The starting design was a 91-residue minibinder against a bacterial phytanoyl-CoA dioxygenase (PhyH).

Target: MANPPHRPAPGSPEFHRLWPTLFMAVTLPGHEQANAMLSGLVLEKNAEQEQMTTDYLNQNLMEEDNPAVLWLSQCFDRAIQDYAQEAGITYEMDWAIQAWPNVNFRGDYHNLHNHPHAWLSGTYYLNVPDQSAADTFRSDLNPGAISFFDPRPQANMGAVRGDGQFDPEFRRLPEAGELFLWPAFLHHLVHPNLVDVPRLSISFNVVLRDKARYL

Starting design: DDEDFDDLDDAEEFMLEEARRDHGGGDDPKAKKFVKFLLNMYKDNPDEFTEWFMRRGDRSVPRSARHHEKDYHDYSFIVIYLIRVLKKLKR

Computed backbone of the complex, before any changes:
Amino acid sequence: MANPPHRPAPGSPEFHRLWPTLFMAVTLPGHEQANAMLSGLVLEKNAEQEQMTTDYLNQNLMEEDNPAVLWLSQCFDRAIQDYAQEAGITYEMDWAIQAWPNVNFRGDYHNLHNHPHAWLSGTYYLNVPDQSAADTFRSDLNPGAISFFDPRPQANMGAVRGDGQFDPEFRRLPEAGELFLWPAFLHHLVHPNLVDVPRLSISFNVVLRDKARYL
Amino acid sequence: DDEDFDDLDDAEEFMLEEARRDHGGGDDPKAKKFVKFLLNMYKDNPDEFTEWFMRRGDRSVPRSARHHEKDYHDYSFIVIYLIRVLKKLKR
Repeated sequence: MANPPHRPAPGSPEFHRLWPTLFMAVTLPGHEQANAMLSGLVLEKNAEQEQMTTDYLNQNLMEEDNPAVLWLSQCFDRAIQDYAQEAGITYEMDWAIQAWPNVNFRGDYHNLHNHPHAWLSGTYYLNVPDQSAADTFRSDLNPGAISFFDPRPQANMGAVRGDGQFDPEFRRLPEAGELFLWPAFLHHLVHPNLVDVPRLSISFNVVLRDKARYL
Repeated sequence: DDEDFDDLDDAEEFMLEEARRDHGGGDDPKAKKFVKFLLNMYKDNPDEFTEWFMRRGDRSVPRSARHHEKDYHDYSFIVIYLIRVLKKLKR
């Protein structure tokens, strides 16, 4: 039996999604109780280094002796497993999670960046203050949001504002208890907090281990 | 495992007994705090909490969660016991 041709039937188009970028958002059940404990921990860590909005390279937050951190660790594992399944990954993986706190007072933001050497990056939101109280007349600001940008260097068509197929910016206003997970190579920007209540979050990288087993 | 759980105190006792038998962790103060923490969280969103923790990929995905512990008190087994309890709670 000869190999069949690899052509679509006449009049029946074939579609392929080449190198799709997968972004995950989920609200964690139990966040109302966990966020009280996690917010206290995050504020304590920030007070130890008050000159920084983030504590990126200090001790991994996942190592804290705190039941809310244990819960968060389990939730991160579940989210990563769901992400891998949706991405169509069928082989065994082993990863480590590096997590750090962010405290964003009024005016604080995080400039455009990505996370080299990681597979996935994410952020879990503890407190996202309502920006409607911001005293600004500028309608083109996006206070409290996070923006992700199309990783394809040729993608420069902005023909349909807000449509993810044509708009190179994907912007979300998070809520407390939301977890976002994305490929670590995605450029993203954290818009300023414009109110006096701080925005609190925990960011993390997912680093693959034992690379010989993945390759 | 033929027990029905009518309240969270019974569920807590079951989880700690299972952890003690399997891993010696039932008397561990950290395990006790974690069990109580998880069951308290269940009360606010029972159905979503149950679905979230029962959702697993069909793949075995090795994980270095043990890496964050002194080798461990493999607290991921507490989540397994939680799943069993959540299936049996009436709420």

The binder's second helix laid Phe34, Phe37 and Met41 around target Trp71. Its third helix set Trp52 against target Val26, Leu28 and Pro29, the following loop ran past target Asp82 and Trp95, and its fourth helix reached target Leu70 and Gln74. All structures and binding changes were computed, with nothing measured in the lab. Each mutant was built on the best design so far, called the template.

## Mutant 1: Arg63Phe

Our calculations indicated that Arg63Phe strongly disfavored complex formation. The loop arginine had rested on target Trp95. The mutant could not be placed reliably, so its contacts offered no explanation.

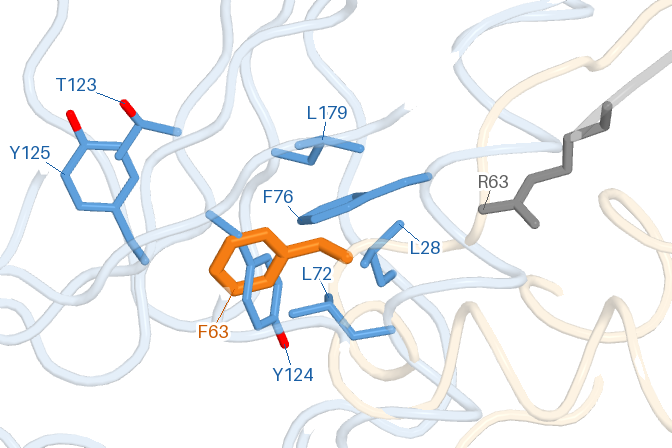
Arg63Phe overlaid on the earlier pose, with the old side chain gray, the new one orange and target residues, including Leu28, Phe76 and Tyr124, blue. These views use one predicted model apiece and draw its polar contacts as dashes; the text counts only contacts that most of the models share.

## Mutant 2: Arg56Asn

Predicted affinity following Arg56Asn turned out lower. Both loop side chains only grazed target Arg78, but the binder shifted and its Trp52 lost target Val26 and Leu28, a plausible cost in hydrophobic packing.

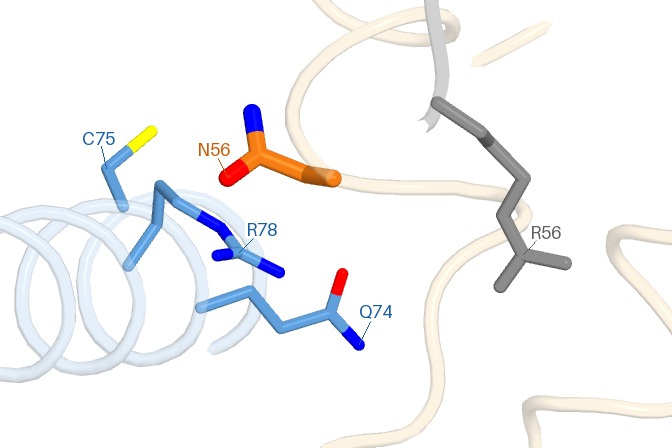
Arg56Asn in the new pose, beside target Gln74, Cys75 and Arg78.

## Mutant 3: Met41Ile

Versus the template, Met41Ile was predicted to be the stronger binder, and it was carried forward. In the second helix, isoleucine kept methionine's contacts with target Gly30 and Trp71, while packing replaced a backbone hydrogen bond to target Gln33. A less flexible hydrophobic side chain may have suited this patch.

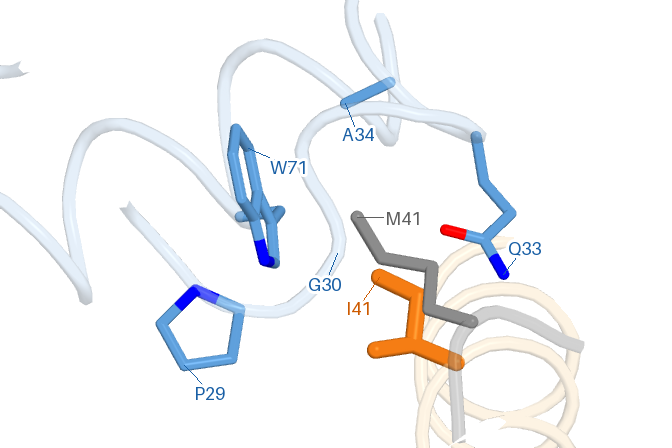
Met41Ile beside target Gly30, Gln33 and Trp71.

## Mutant 4: Arg55Phe and Arg63Lys

Bearing Arg55Phe and Arg63Lys, the binder was predicted to bind far less strongly. In the template's loop, Arg55 had formed a salt bridge with target Asp82, and Arg63 had touched target Glu92. No dependable arrangement emerged for the mutant, and neither mutation could be singled out.

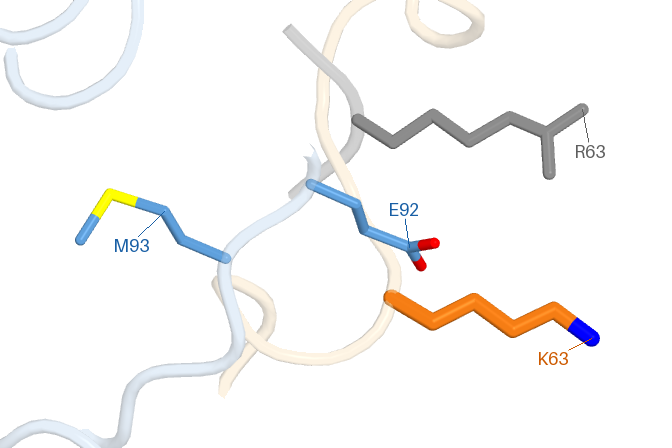
Arg63Lys overlaid on the earlier pose, near target Glu92 and Met93.

## Mutant 5: Asn40Thr and Val79Asp

With Asn40Thr and Val79Asp, modelled binding suffered badly. Binder Asn40 had brushed target Gln33 and Val79 had leaned on target Gln74, but neither helix position kept a stable contact. Putting a charge in place of valine's nonpolar surface was one possible cause.

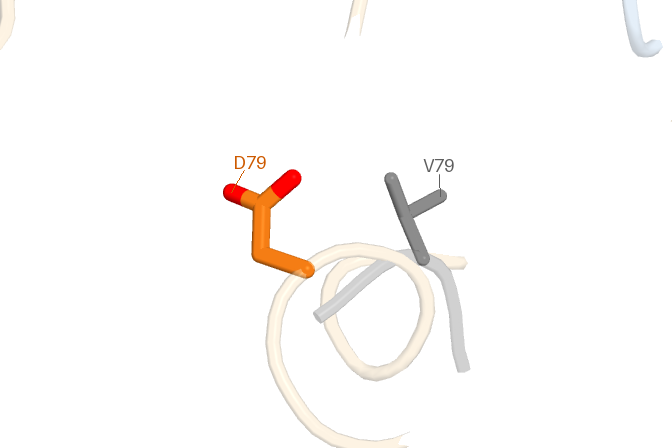
Val79Asp in the new pose, with no target residue near enough to draw.

## Mutant 6: Asp44Ser and Ser64Tyr

Our calculations indicated that Asp44Ser with Ser64Tyr was roughly neutral, so the template stayed. Serine preserved aspartate's hydrogen bond to target Gln33. The loop tyrosine kept contact with target Trp95 and added Asp77, without evident benefit.

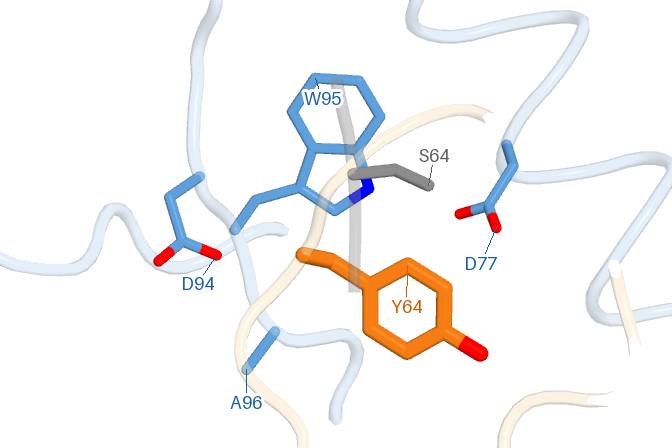
Ser64Tyr in the new pose, near target Asp77 and Trp95.

## Mutant 7: Phe53Ala and Arg55Ala

Computed affinity following Phe53Ala and Arg55Ala was lower. Binder Phe53, in the third helix, had covered target Gln74 and Cys75, while Arg55 had paired with target Asp82. The alanines only skimmed target Arg78, probably being too short to replace either interaction.

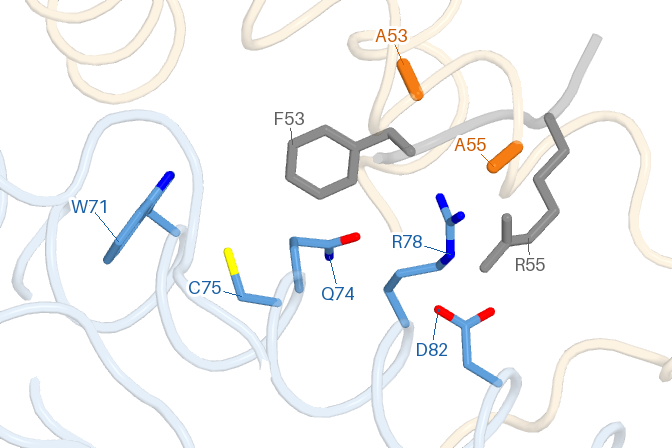
Phe53Ala and Arg55Ala beside target Gln74, Cys75, Arg78 and Asp82.

## Mutant 8: Arg59Lys and Tyr72Arg

The Arg59Lys and Tyr72Arg mutant was predicted to bind about as well as the template, and was not kept. Loop position 59 hardly engaged the target either way. Fourth-helix position 72 gave up target Met62 and approached the like-charged target Arg209, but binder His73 picked up Met62, perhaps compensating.

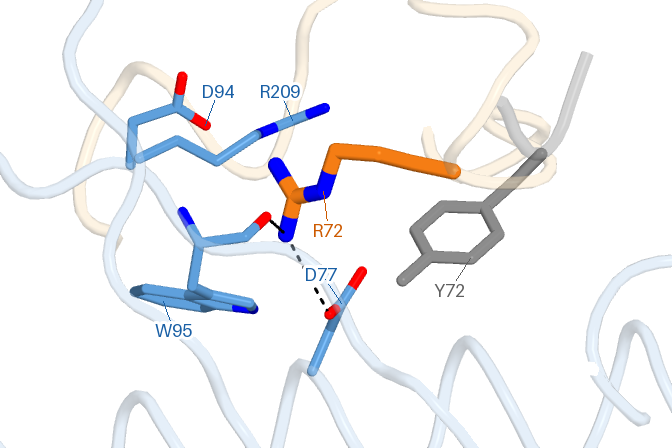
Tyr72Arg in the new pose, near target Asp77, Trp95 and Arg209.

## Mutant 9: Trp52Phe and Arg59Tyr

Bearing Trp52Phe and Arg59Tyr, the binder was predicted to bind much more strongly, and it became the template. Phenylalanine retained most of tryptophan's hydrophobic contacts. Where Arg59 had only skirted target Gln85 and Glu86, tyrosine hydrogen-bonded to the side chain and backbone of target Gln74 and lay against target Asp77 and Arg78. This anchoring of the loop may have helped, although neither mutation was tested alone. The gain came despite binder Arg55 losing its salt bridge.

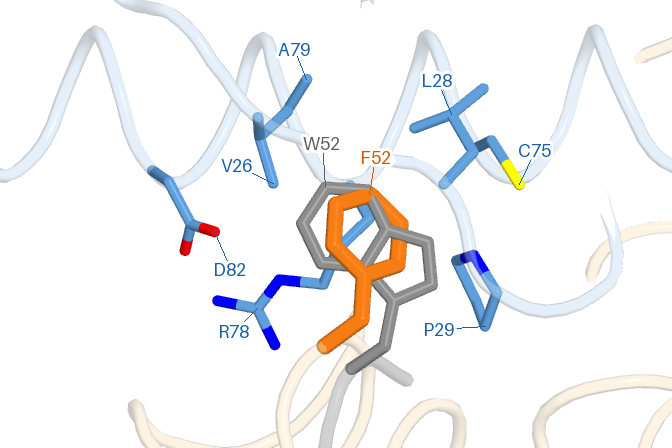
Trp52Phe among target Val26, Leu28, Pro29, Cys75 and Arg78.

## Mutant 10: Ser64Asp and Ser76Gly

With Ser64Asp and Ser76Gly, modelled binding improved, and both were kept. Binder position 64 traded hydrogen bonds to target Asp94 and Arg209 for a seemingly unfavorable place near the acidic target Asp94 and Asp210. In the fourth helix, Gly76 used its backbone to keep a hydrogen bond to target Gln74. Glycine may have let the helix settle closer, as binder His73 now reached target Ile97, but the contacts did not fully explain the gain.

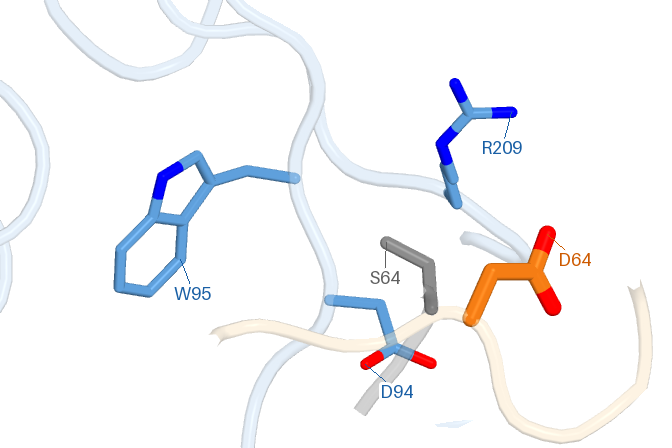
Ser64Asp near target Asp94, Trp95 and Arg209.

## Mutant 11: Ala65Ser

Our calculations indicated that Ala65Ser was about neutral, and it was dropped. Neither loop residue held a lasting target contact, so the added hydroxyl presumably had little to offer.

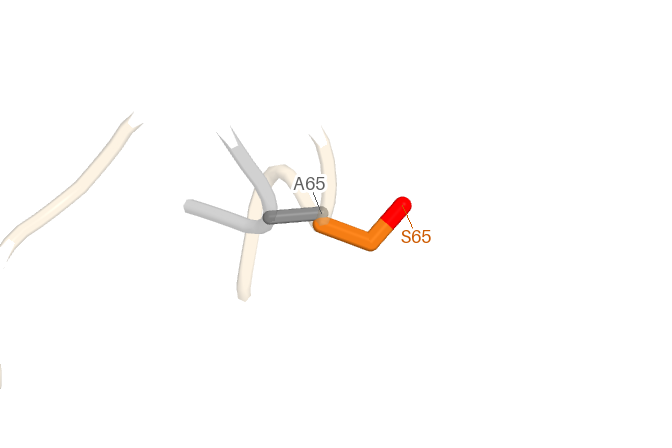
Ala65Ser, with no target residue within drawing range.

## Mutant 12: Asn45Gln and Tyr59Pro

Predicted affinity following Asn45Gln and Tyr59Pro turned out far lower. Binder loop position 45 moved its hydrogen bond from target Gln33 to the Gly30 backbone. Proline lost tyrosine's bonds to target Gln74 and nearly all its packing, probably the larger cost.

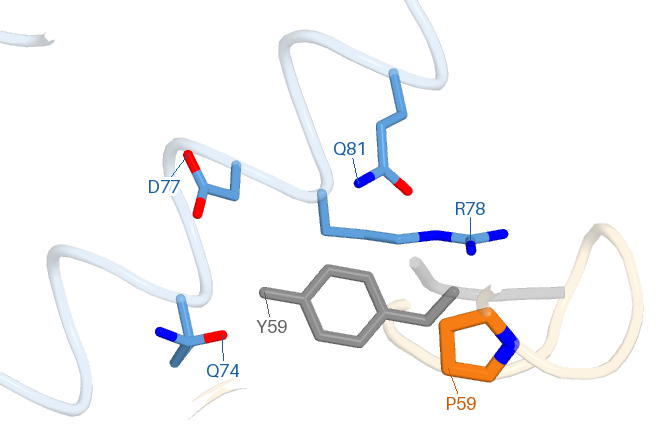
Tyr59Pro beside target Gln74, Asp77, Arg78 and Gln81.

## Mutant 13: Phe34Tyr

Versus the template, Phe34Tyr was predicted to be the weaker binder. This second-helix ring kept target Leu70 but exchanged Trp71 and Gln74 for Pro67, and binder Tyr59 and Tyr72 lost hydrogen bonds. The hydroxyl seemed poorly suited to this largely nonpolar patch.

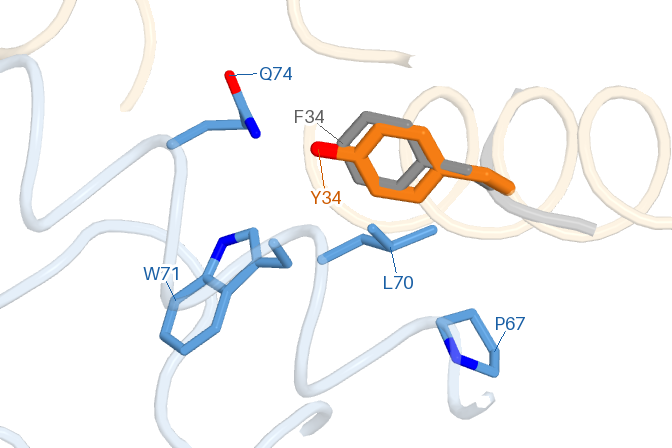
Phe34Tyr among target Pro67, Leu70, Trp71 and Gln74.

## Mutant 14: Ile41Asp and Tyr72Phe

Bearing Ile41Asp and Tyr72Phe, the binder was expected to bind far less strongly, and its placement was uncertain. Aspartate put a charge where isoleucine had met target Trp71. Phenylalanine removed the hydroxyl from a tyrosine that had hydrogen-bonded to the backbone of target Ile97. Either could have been responsible.

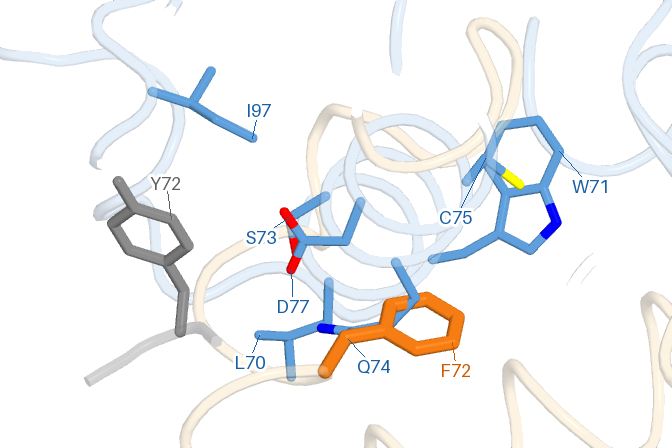
Tyr72Phe overlaid on the earlier pose, near target Gln74, Asp77 and Ile97.

## Mutant 15: Asp71Trp

With Asp71Trp, computed binding suffered. The loop aspartate had only brushed target Arg209, and tryptophan found no consistent partner. The harm may have been indirect, since binder Arg56 and Tyr59 lost hydrogen bonds to target Arg78 and Gln74, respectively.

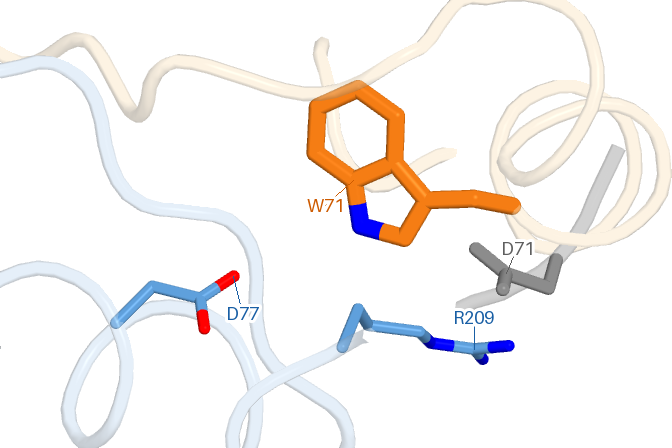
Asp71Trp near target Asp77 and Arg209.

## Mutant 16: Ile41Phe and Asp44Tyr

Our calculations indicated that Ile41Phe with Asp44Tyr strongly disfavored complex formation. Binder position 41 moved from target Gly30 and Trp71 to Gln33 and Ala34, while position 44 lost its hydrogen bond to that glutamine. Two rings may have been too bulky for this end of the helix.

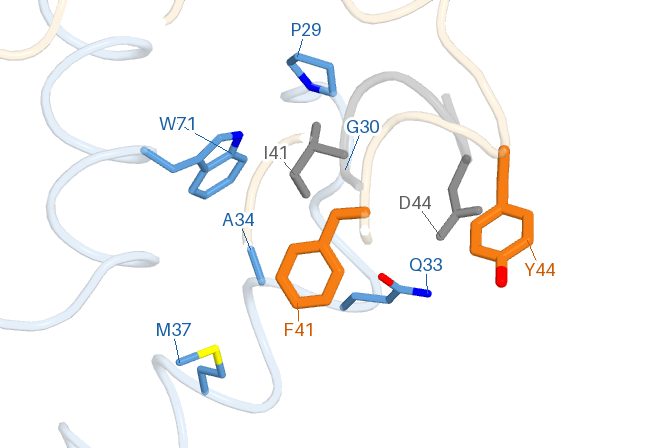
Ile41Phe and Asp44Tyr near target Gly30, Gln33, Ala34 and Trp71.

## Mutant 17: Asp58Thr and His73Ser

Modelled affinity following Asp58Thr and His73Ser was lower. Loop position 58 remained peripheral. Binder His73 had hydrogen-bonded to target Asp77 and the Trp95 backbone and touched target Ile97. The shorter serine lost these interactions, the likelier cause.

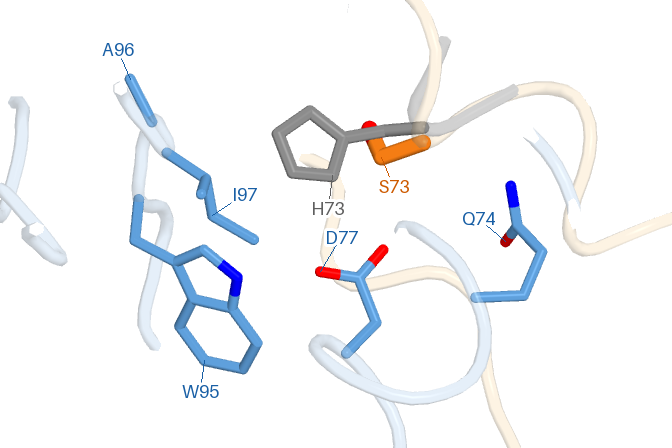
His73Ser near target Asp77, Trp95 and Ile97.

## Mutant 18: Phe53Tyr and Tyr72Arg

The Phe53Tyr and Tyr72Arg mutant was predicted to be a weaker binder than the template. Binder Tyr53 gained a hydrogen bond to the backbone of target Cys75 but lost target Pro29. Arg72 left target Met62, Glu63 and Ile97 and bonded to target Asp77 and Trp95, which binder His73 released. The same arginine had been tolerated in mutant 8, when Tyr72 had less to lose, but the accompanying mutation also differed.

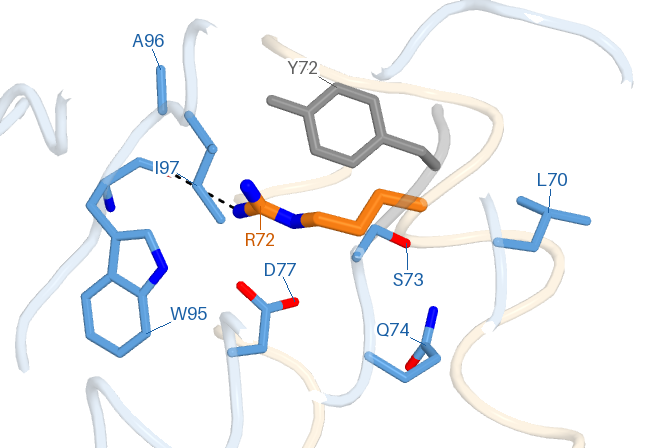
Tyr72Arg near target Asp77, Trp95 and Ile97.

## Final design

The best design overall was mutant 10, carrying Met41Ile, Trp52Phe, Arg59Tyr, Ser64Asp and Ser76Gly. It was predicted to bind far more strongly than the start.

Final sequence: DDEDFDDLDDAEEFMLEEARRDHGGGDDPKAKKFVKFLLNIYKDNPDEFTEFFMRRGDYSVPRDARHHEKDYHDYGFIVIYLIRVLKKLKR

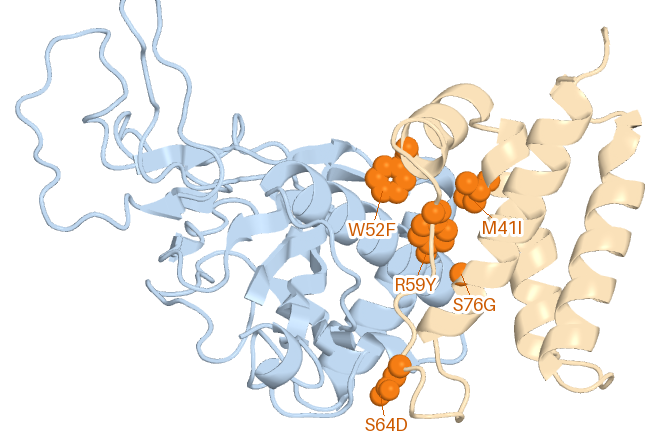
The final complex, with the target pale blue, the binder pale orange and side chains differing from the start as orange spheres.

The predictions favored nonpolar binder residues on two patches: Phe34, Phe37 and Ile41 around target Trp71, and Phe52 and Phe53 at target Pro29 and Cys75. Along target Gln74, Asp77 and Ile97, they favored rings that could also hydrogen-bond, namely binder Tyr59, Tyr72 and His73, with a small residue nearby at 76.

They disfavored a hydroxyl on binder Phe34, asparagine at 56, and large aromatics at loop positions 63 and 71. On the weaker evidence of paired mutations, they also argued against charge or extra bulk at 41, charge at 79, and removing the rings at 53, 59 or 73.